User: The target is carboxymethylenebutenolidase homolog.

Target sequence: MANEAHPCPCDIGHRLEYGGMGHEVQVEHIQAYVTRSPVDAGKAVIVIQDIFGWQLPNTRYMADMIAGNGYTTIVPDFFVGQPPWRPSDDWSTFPEWLKTKNARKINREIDAVLRYLKQQCNAQKIGVVGFCWGGIAVHHVMTTYPELKAGVSVYGKSTGCTFT

Starting binder: EEEIIVIIFDYKDEIAKKLYEQIKKLIKAVSKEEKNTYKVRFELEEEDNPKDIEPLKNKIYISVSPSDPKKLNVFLKIILLILKYALN

Predicted complex (target, then binder):
Amino acid sequence: MANEAHPCPCDIGHRLEYGGMGHEVQVEHIQAYVTRSPVDAGKAVIVIQDIFGWQLPNTRYMADMIAGNGYTTIVPDFFVGQPPWRPSDDWSTFPEWLKTKNARKINREIDAVLRYLKQQCNAQKIGVVGFCWGGIAVHHVMTTYPELKAGVSVYGKSTGCTFT
Amino acid sequence: EEEIIVIIFDYKDEIAKKLYEQIKKLIKAVSKEEKNTYKVRFELEEEDNPKDIEPLKNKIYISVSPSDPKKLNVFLKIILLILKYALN
Repeated sequence: MANEAHPCPCDIGHRLEYGGMGHEVQVEHIQAYVTRSPVDAGKAVIVIQDIFGWQLPNTRYMADMIAGNGYTTIVPDFFVGQPPWRPSDDWSTFPEWLKTKNARKINREIDAVLRYLKQQCNAQKIGVVGFCWGGIAVHHVMTTYPELKAGVSVYGKSTGCTFT
Repeated sequence: EEEIIVIIFDYKDEIAKKLYEQIKKLIKAVSKEEKNTYKVRFELEEEDNPKDIEPLKNKIYISVSPSDPKKLNVFLKIILLILKYALN
């Protein structure tokens, strides 16, 4: 849990101790964490990070659990090499930092990931799951990409903890 | 508190309604087992466009009430149910 002095707007519980079952790959201009399903049924899920980035153990845990249920999963670096927000950062600067992270300006990264899933993973049905910042991204990509069959936005509020 | 927003692309109301009932059943079972309160809200964003203007979108809003350490597991169960209906 975020402490009372520094509430985390993307709090999804305490940080896990988790090393992951997938591996990091290069996808065109970005890195991504990929976990293959033990049952290849041509189904993939894009897991979109929160403000803490694509390397957060909690996010990779969720991706791996989804992969264990028959979906190839990918957690792309939507910050494109830029550092994520860290809980130790000065939270008074968070609003300004957040302005540099537009969850609706990710089409180049989504395009790259979709090509990878189709070409390298034989994905025929693709869904998307996003956490907090990534939840806003889910709303965006579900309106833009008809090949995405399902979208789940977790903690993707439009008010309060918004990313406007 | 926290919401899970389900975006089901190009689904008819019947599919969204079936998914909603399954999510309600899952949440009721989890709430009883964990003795915790979880809320489910269903909302369809009906579009007003003609058939030739895409896309139609069905959204299911799910609010998961006050967290405990098992929050990720509840989210996982809901996510997997949605993916099962949408991708299978």

Reply: The complexes discussed here are computer models, so every structure and binding outcome is a prediction, not a measurement.

User: What's swapping the binder's Leu72 to Tyr likely to do to binding?

Reply: It's predicted to enhance it. In the binder's third helix, Leu72 rests against the target's Ile12, Leu16 and Met62. Tyrosine keeps the Met62 contact and hydrogen bonds to the target's Asp11 and Asn58, suggesting that this spot suits a ring with a polar tip. The pose also shifts: binder Phe9 meets target His139 and Lys157, and binder Glu45 forms a salt bridge with that lysine, while contacts with target Tyr155 and Lys149 are lost. The gain may owe something to this rearrangement. The Tyr72 design becomes the reference.

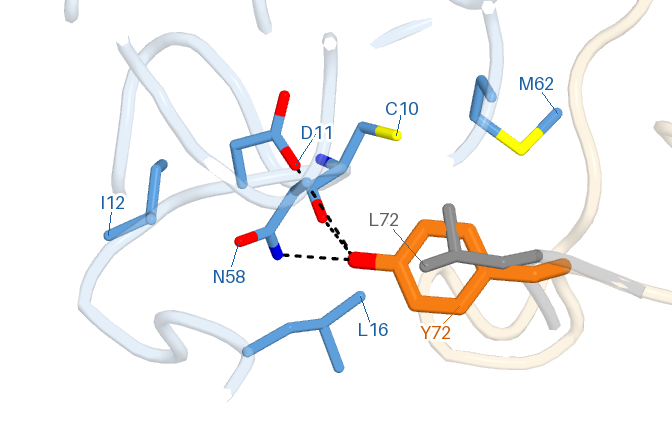
Leu72 to Tyr, with the old side chain gray, the new one orange and target residues, including Asp11, Asn58 and Met62, blue. Each close-up shows one of several predicted models, with close polar atoms joined by dashes; the text goes by what most predictions agree on, which may be fewer bonds.

User: Does the Leu83 to Val variant retain less affinity than the reference?

Reply: Yes, it's predicted to retain less. Both residues touch the target's Val45 and Tyr71 from the third helix. Valine is shorter and less comfortable in a helix, so it may fill this nonpolar site less well. Binder Phe75 also trades target Met62 for Tyr155. Leucine stays.

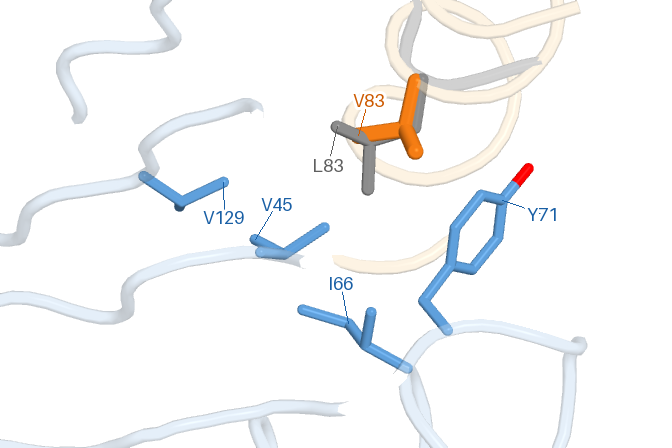
Leu83 to Val, with target Val45, Ile66, Tyr71 and Val129.

User: Phe9 to Arg: keep or toss, binding-wise?

Reply: Toss; predicted binding worsens. From a binder loop, Phe9 lies against the target's His139 and Lys157, whereas arginine finds no stable partner. The ring probably offers those side chains a useful flat surface, and a positive charge may be unwelcome beside the lysine.

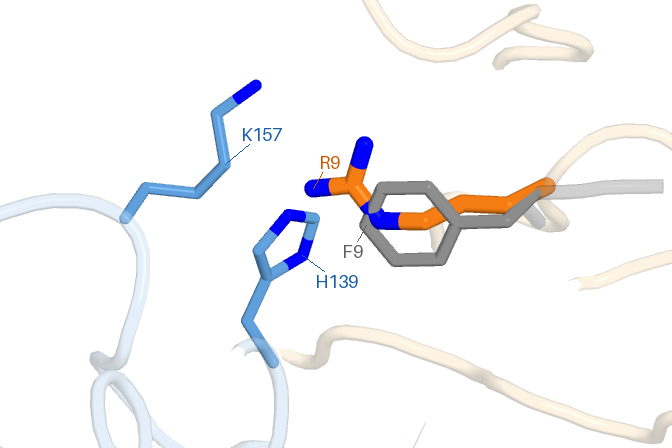
Phe9 to Arg, with target His139 and Lys157.

User: What's Asp68 to Glu likely to do?

Reply: It's expected to diminish binding. This binder loop residue only grazes the target's Tyr155 in either form, so its own contacts explain little. Elsewhere, binder Phe9 and Tyr61 lose hold of target His139, and binder Ile62 leaves target Val152. The longer side chain may disturb the loop, but Asp68 stays whatever the cause.

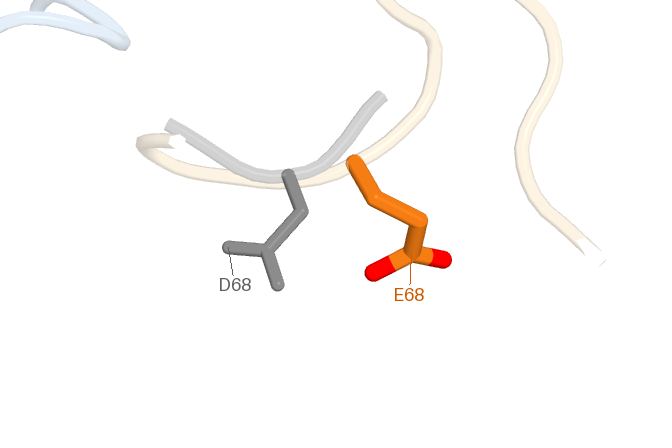
Asp68 to Glu, with no target residue near enough to draw.

User: Does the Asn36 to Gly variant hold less affinity than the reference?

Reply: Yes, less in the model. Neither residue makes lasting contact with the target from this binder loop, yet the pose changes. Binder Ile4 and Val6 form backbone hydrogen bonds with target Tyr155 and Ser153, while binder Phe9 and Glu45 lose their partners. Glycine's flexibility may permit a less favorable arrangement. The swap is dropped.

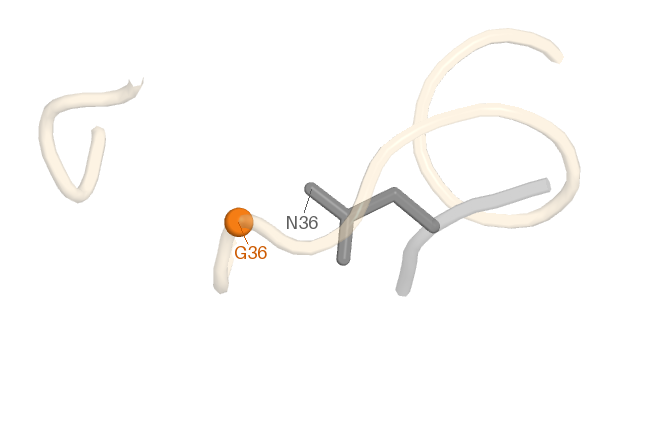
Asn36 to Gly, with the old binder overlaid on the new pose and no target residue close enough to show.

User: Keep or toss Ile60 to Val?

Reply: Toss; computed binding is weaker. This residue in the binder's third strand makes backbone hydrogen bonds with the target's Lys149 and Gly151, and valine preserves them. However, binder Ile62 loses target Val152, and binder Phe9 and Glu45 lose target Lys157. Isoleucine's extra carbon may help support the strand's position.

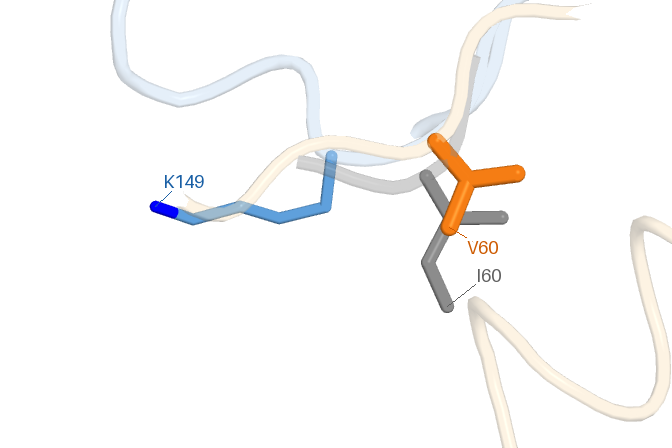
Ile60 to Val, with target Lys149.

User: What would Pro66 to Phe likely do to binding?

Reply: Weaken it, according to the prediction. Binder Pro66, in the third strand, sits against the target's Tyr155 and hydrogen bonds to it through the backbone. Phenylalanine holds no contact, and the pose shifts, bringing binder Ile4, Ile5 and Val6 onto the target and taking Phe9 off. Proline's compact, rigid ring probably sets the local shape, and it stays.

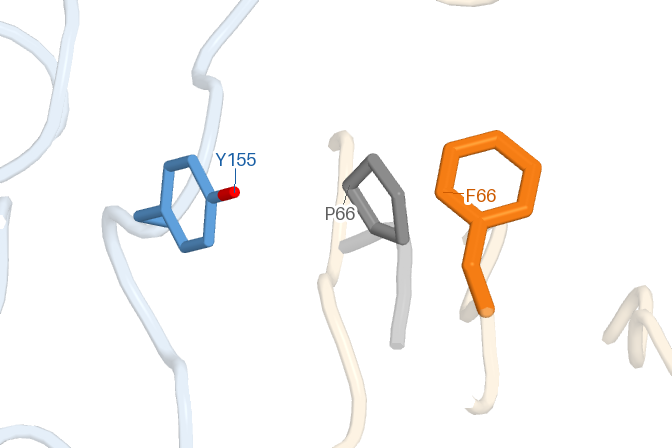
Pro66 to Phe, with target Tyr155.

User: Does the Phe9 to Ala variant retain less affinity?

Reply: Yes, that's the prediction. Alanine loses the ring's contacts with the target's His139 and Lys157, and the salt bridge from binder Glu45 goes too. Since alanine adds no charge, the missing ring is the simplest explanation for both this result and the arginine one. Phe9 remains.

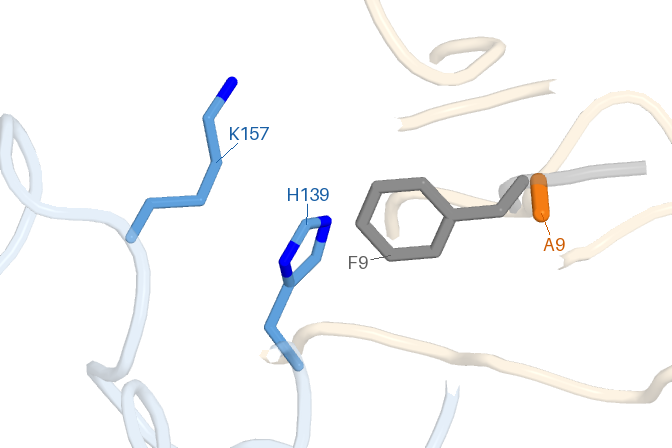
Phe9 to Ala, with target His139 and Lys157.

User: Pro69 to Tyr: keep or toss?

Reply: Toss; binding is expected to worsen. Binder Pro69, in the loop before the third helix, leans on the target's Tyr155. The new tyrosine reaches the target's Asp11 and Ile12 instead, and binder Pro66 loses its hydrogen bond to Tyr155. The new contacts apparently don't make up for the fit around that target ring.

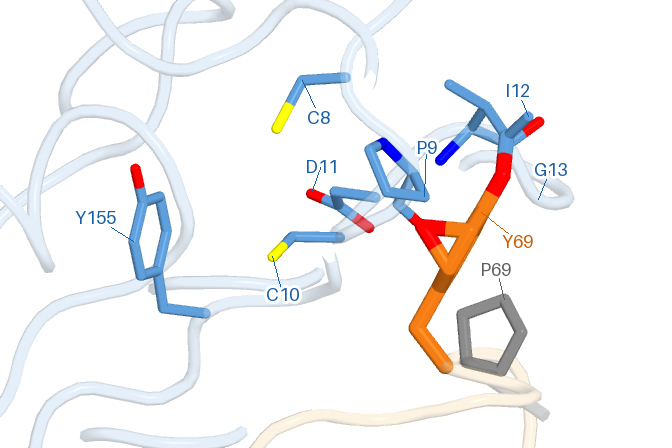
Pro69 to Tyr, with target residues including Asp11, Ile12 and Tyr155.

User: What's the likely effect of Phe75 to Trp?

Reply: Binding is predicted to weaken. From the binder's third helix, Phe75 nestles among the target's Met62, Phe131 and Val154. Tryptophan keeps Phe131 and Val154 but loses Met62, and binder Phe9 and Glu45 lose their target contacts. The larger ring may fit this hydrophobic patch awkwardly, so phenylalanine stays.

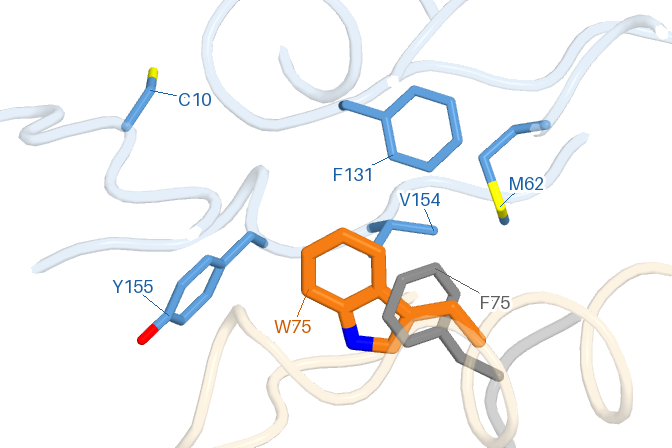
Phe75 to Trp, with target residues including Met62, Phe131 and Val154.

User: Does the Ser65 to Leu variant retain less affinity than the reference?

Reply: No, it's predicted to retain about the same. Ser65, in the binder's third strand, hydrogen bonds to the target's Ser158. Leucine replaces that bond with packing against target Tyr155 and Ser158, while binder Phe75 loses target Met62. The gains and losses seem to balance, and the reference keeps serine.

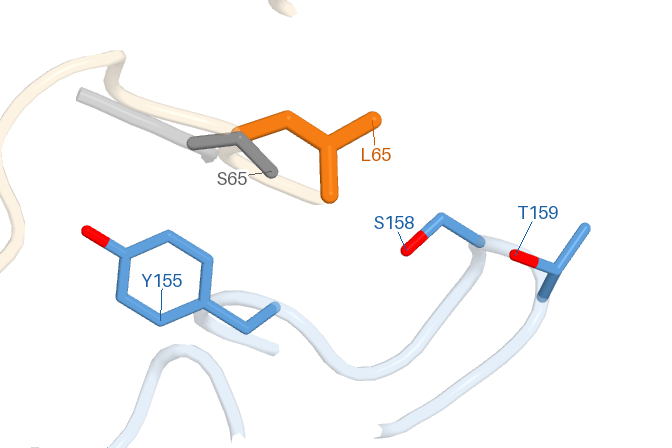
Ser65 to Leu, with target Tyr155, Ser158 and Thr159.

User: Keep or toss Pro69 to Met?

Reply: Toss; modeled binding declines. Methionine gives up proline's contact with the target's Tyr155 and settles on nothing else. As with tyrosine here, binder Pro66 loses its hydrogen bond to Tyr155, suggesting that Pro69 holds the loop in a shape that also serves nearby residues.

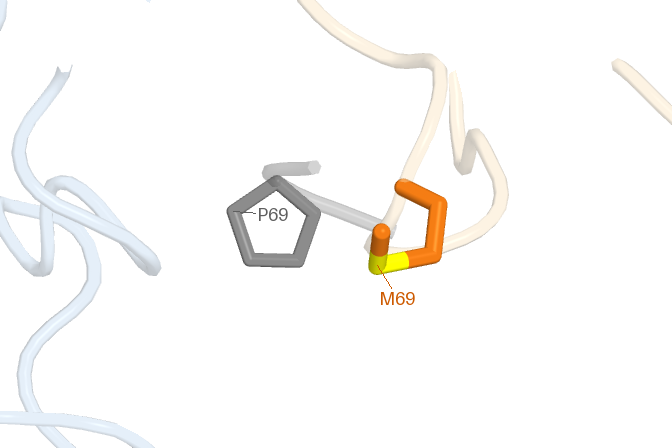
Pro69 to Met, with the old binder overlaid on the new pose and no target residue within drawing range.

User: What's Leu83 to His likely to do to binding?

Reply: It's predicted to diminish it greatly. Histidine still touches the target's Val45 and Tyr71, adds Gly127 and Ala150, and hydrogen bonds to the backbone of target Val128. But burying a polar ring in such nonpolar surroundings probably costs more than those contacts return. Taken with valine, this suggests the site prefers leucine's shape as well as its hydrophobicity. Leu83 stays.

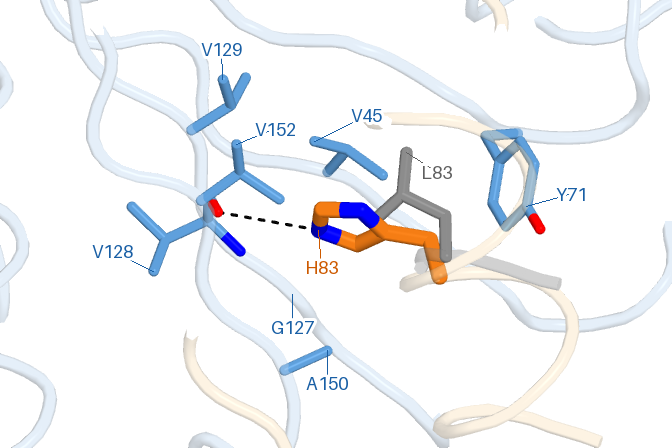
Leu83 to His, with target residues including Val45, Tyr71, Gly127, Val128 and Ala150.

User: Does the Leu80 to Tyr variant hold less affinity?

Reply: Yes, it's expected to hold less. Leu80, in the third helix, meets the target's Ile66 and Asn69. Tyrosine keeps both, and adds packing and a hydrogen bond to the backbone at target Met65. Meanwhile, binder Lys84 loses its backbone hydrogen bond to target Tyr71, and the Glu45 salt bridge breaks. The bulkier ring may nudge the helix out of place, so leucine remains.

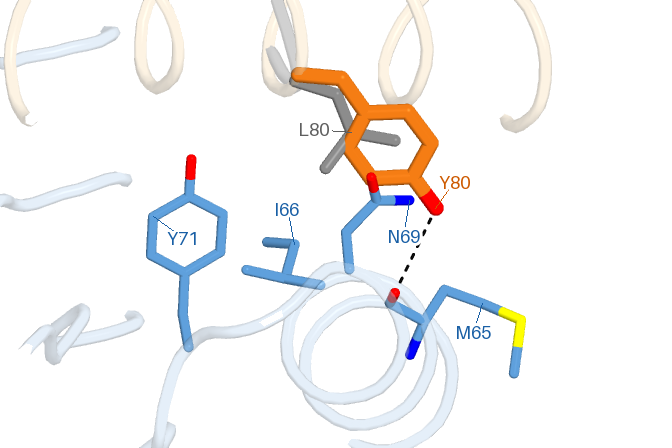
Leu80 to Tyr, with target Met65, Ile66, Asn69 and Tyr71.

User: Glu45 to Asn: keep or toss, binding-wise?

Reply: Keep; predicted binding improves. Glu45, in a binder loop, forms a salt bridge with the target's Lys157, while asparagine has no persistent target contact. Binder Leu87 also loses target Gly127, so the contacts don't account for the gain. Exposed salt bridges can be worth little, and asparagine may simply suit the loop better. The design with Tyr72 and Asn45 is now the reference.

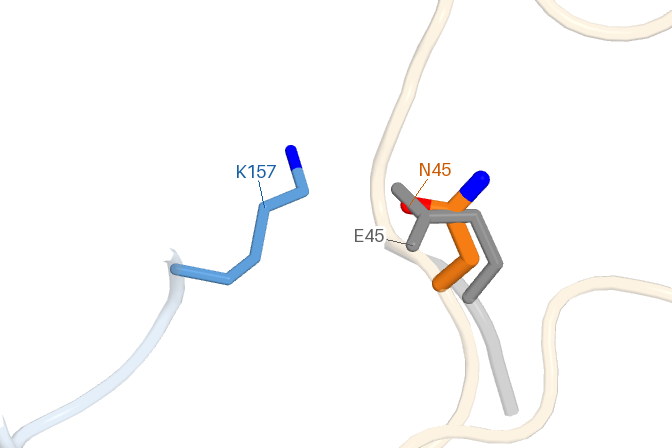
Glu45 to Asn, with target Lys157.

User: What's Ser63 to Asn likely to do?

Reply: It's expected to weaken binding by a large margin. Ser63, in the binder's third strand, only brushes the target's Ser153 and Lys157. Asparagine hydrogen bonds to the former and presses on the latter, but binder Ile62 and Ile79 both lose target Val152. The larger side chain may wedge the surfaces apart, and asparagine is also less suited to strands. Serine stays.

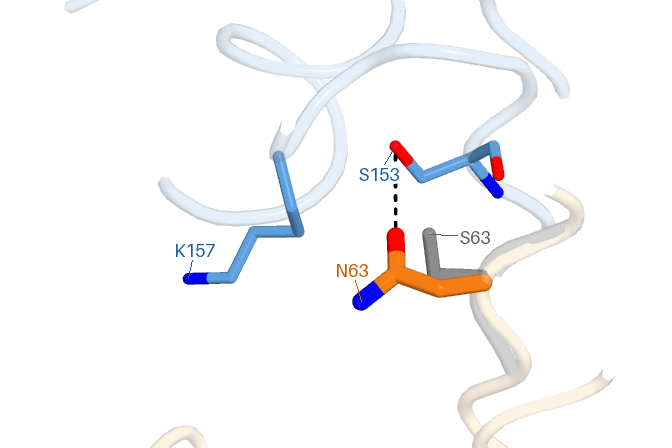
Ser63 to Asn, with target Ser153 and Lys157.

User: With Asn45 in place, does the Phe9 to Arg variant retain less affinity than the reference?

Reply: Yes, it's again predicted to retain less. Arginine only skims the target's His139, where phenylalanine lies against both His139 and Lys157, and binder Ile62 again loses target Val152. The preference for the ring holds with either residue at binder position 45, so Phe9 is kept.

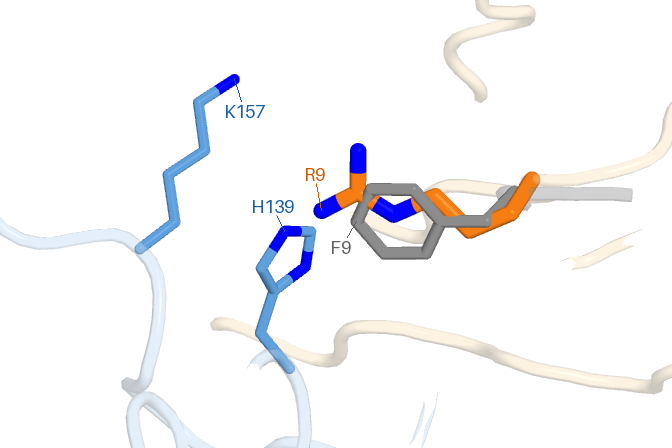
Phe9 to Arg in the Asn45 design, with target His139 and Lys157.

User: And Asp68 to Glu on this reference: keep or toss?

Reply: Toss; computed binding worsens here too. Aspartate's faint contact with the target's Tyr155 disappears, and neighboring binder Pro69 also comes off that ring. Since the charge is unchanged, the shorter side chain may be better at maintaining the loop's shape.

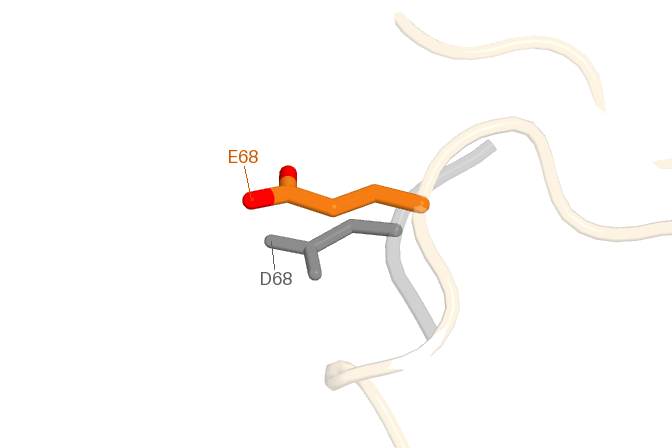
Asp68 to Glu in the Asn45 design, with no target residue near enough to draw.

User: Which design comes out best overall?

Reply: The one carrying Leu72 to Tyr and Glu45 to Asn. It's predicted to bind far better than the start, and its interface is modeled with confidence. In this final model, Tyr72 touches target Met62 without the hydrogen bonds seen earlier, and binder Glu47 supplies a salt bridge to target Lys157.

Final binder: EEEIIVIIFDYKDEIAKKLYEQIKKLIKAVSKEEKNTYKVRFELNEEDNPKDIEPLKNKIYISVSPSDPKKYNVFLKIILLILKYALN

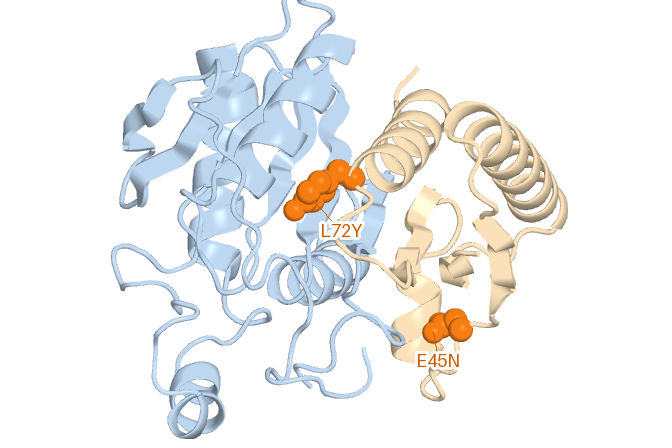
The final complex, with the target pale blue, the binder pale orange and the changed side chains, Asn45 and Tyr72, as orange spheres.

User: What does this target want from a binder?

Reply: The predictions favor a paired strand beside a hydrophobic helix. Binder Ile60, Ile62 and Val64 make backbone hydrogen bonds along the target's Lys149, Gly151, Ser153 and Tyr155, while binder Tyr61 engages target His139 and Met142. Along this strand, isoleucine is preferred to valine at 60 and a small serine to asparagine at 63, whereas 65 accepts serine or leucine.

On the binder's helix, they favor tyrosine at 72 by target Met62, phenylalanine at 75 by target Val154, and leucines at 80 and 83 against the target's Ile66, Asn69, Val45 and Tyr71. Binder Leu76, Ile79 and Leu87 extend that nonpolar face, though they aren't varied here.

Around this core, the models prefer the binder's Phe9 ring against target His139 and Lys157, prolines at 66 and 69 against target Tyr155, aspartate at 68, and asparagine at 36 and 45.

They disfavor a polar ring or a shorter side chain at binder position 83, extra bulk at 63, 75 or 80, and loss of the Phe9 ring or either proline. An added hydrogen bond or salt bridge is no guarantee of better predicted binding, and preserving the fit of the strand and helix appears to matter more.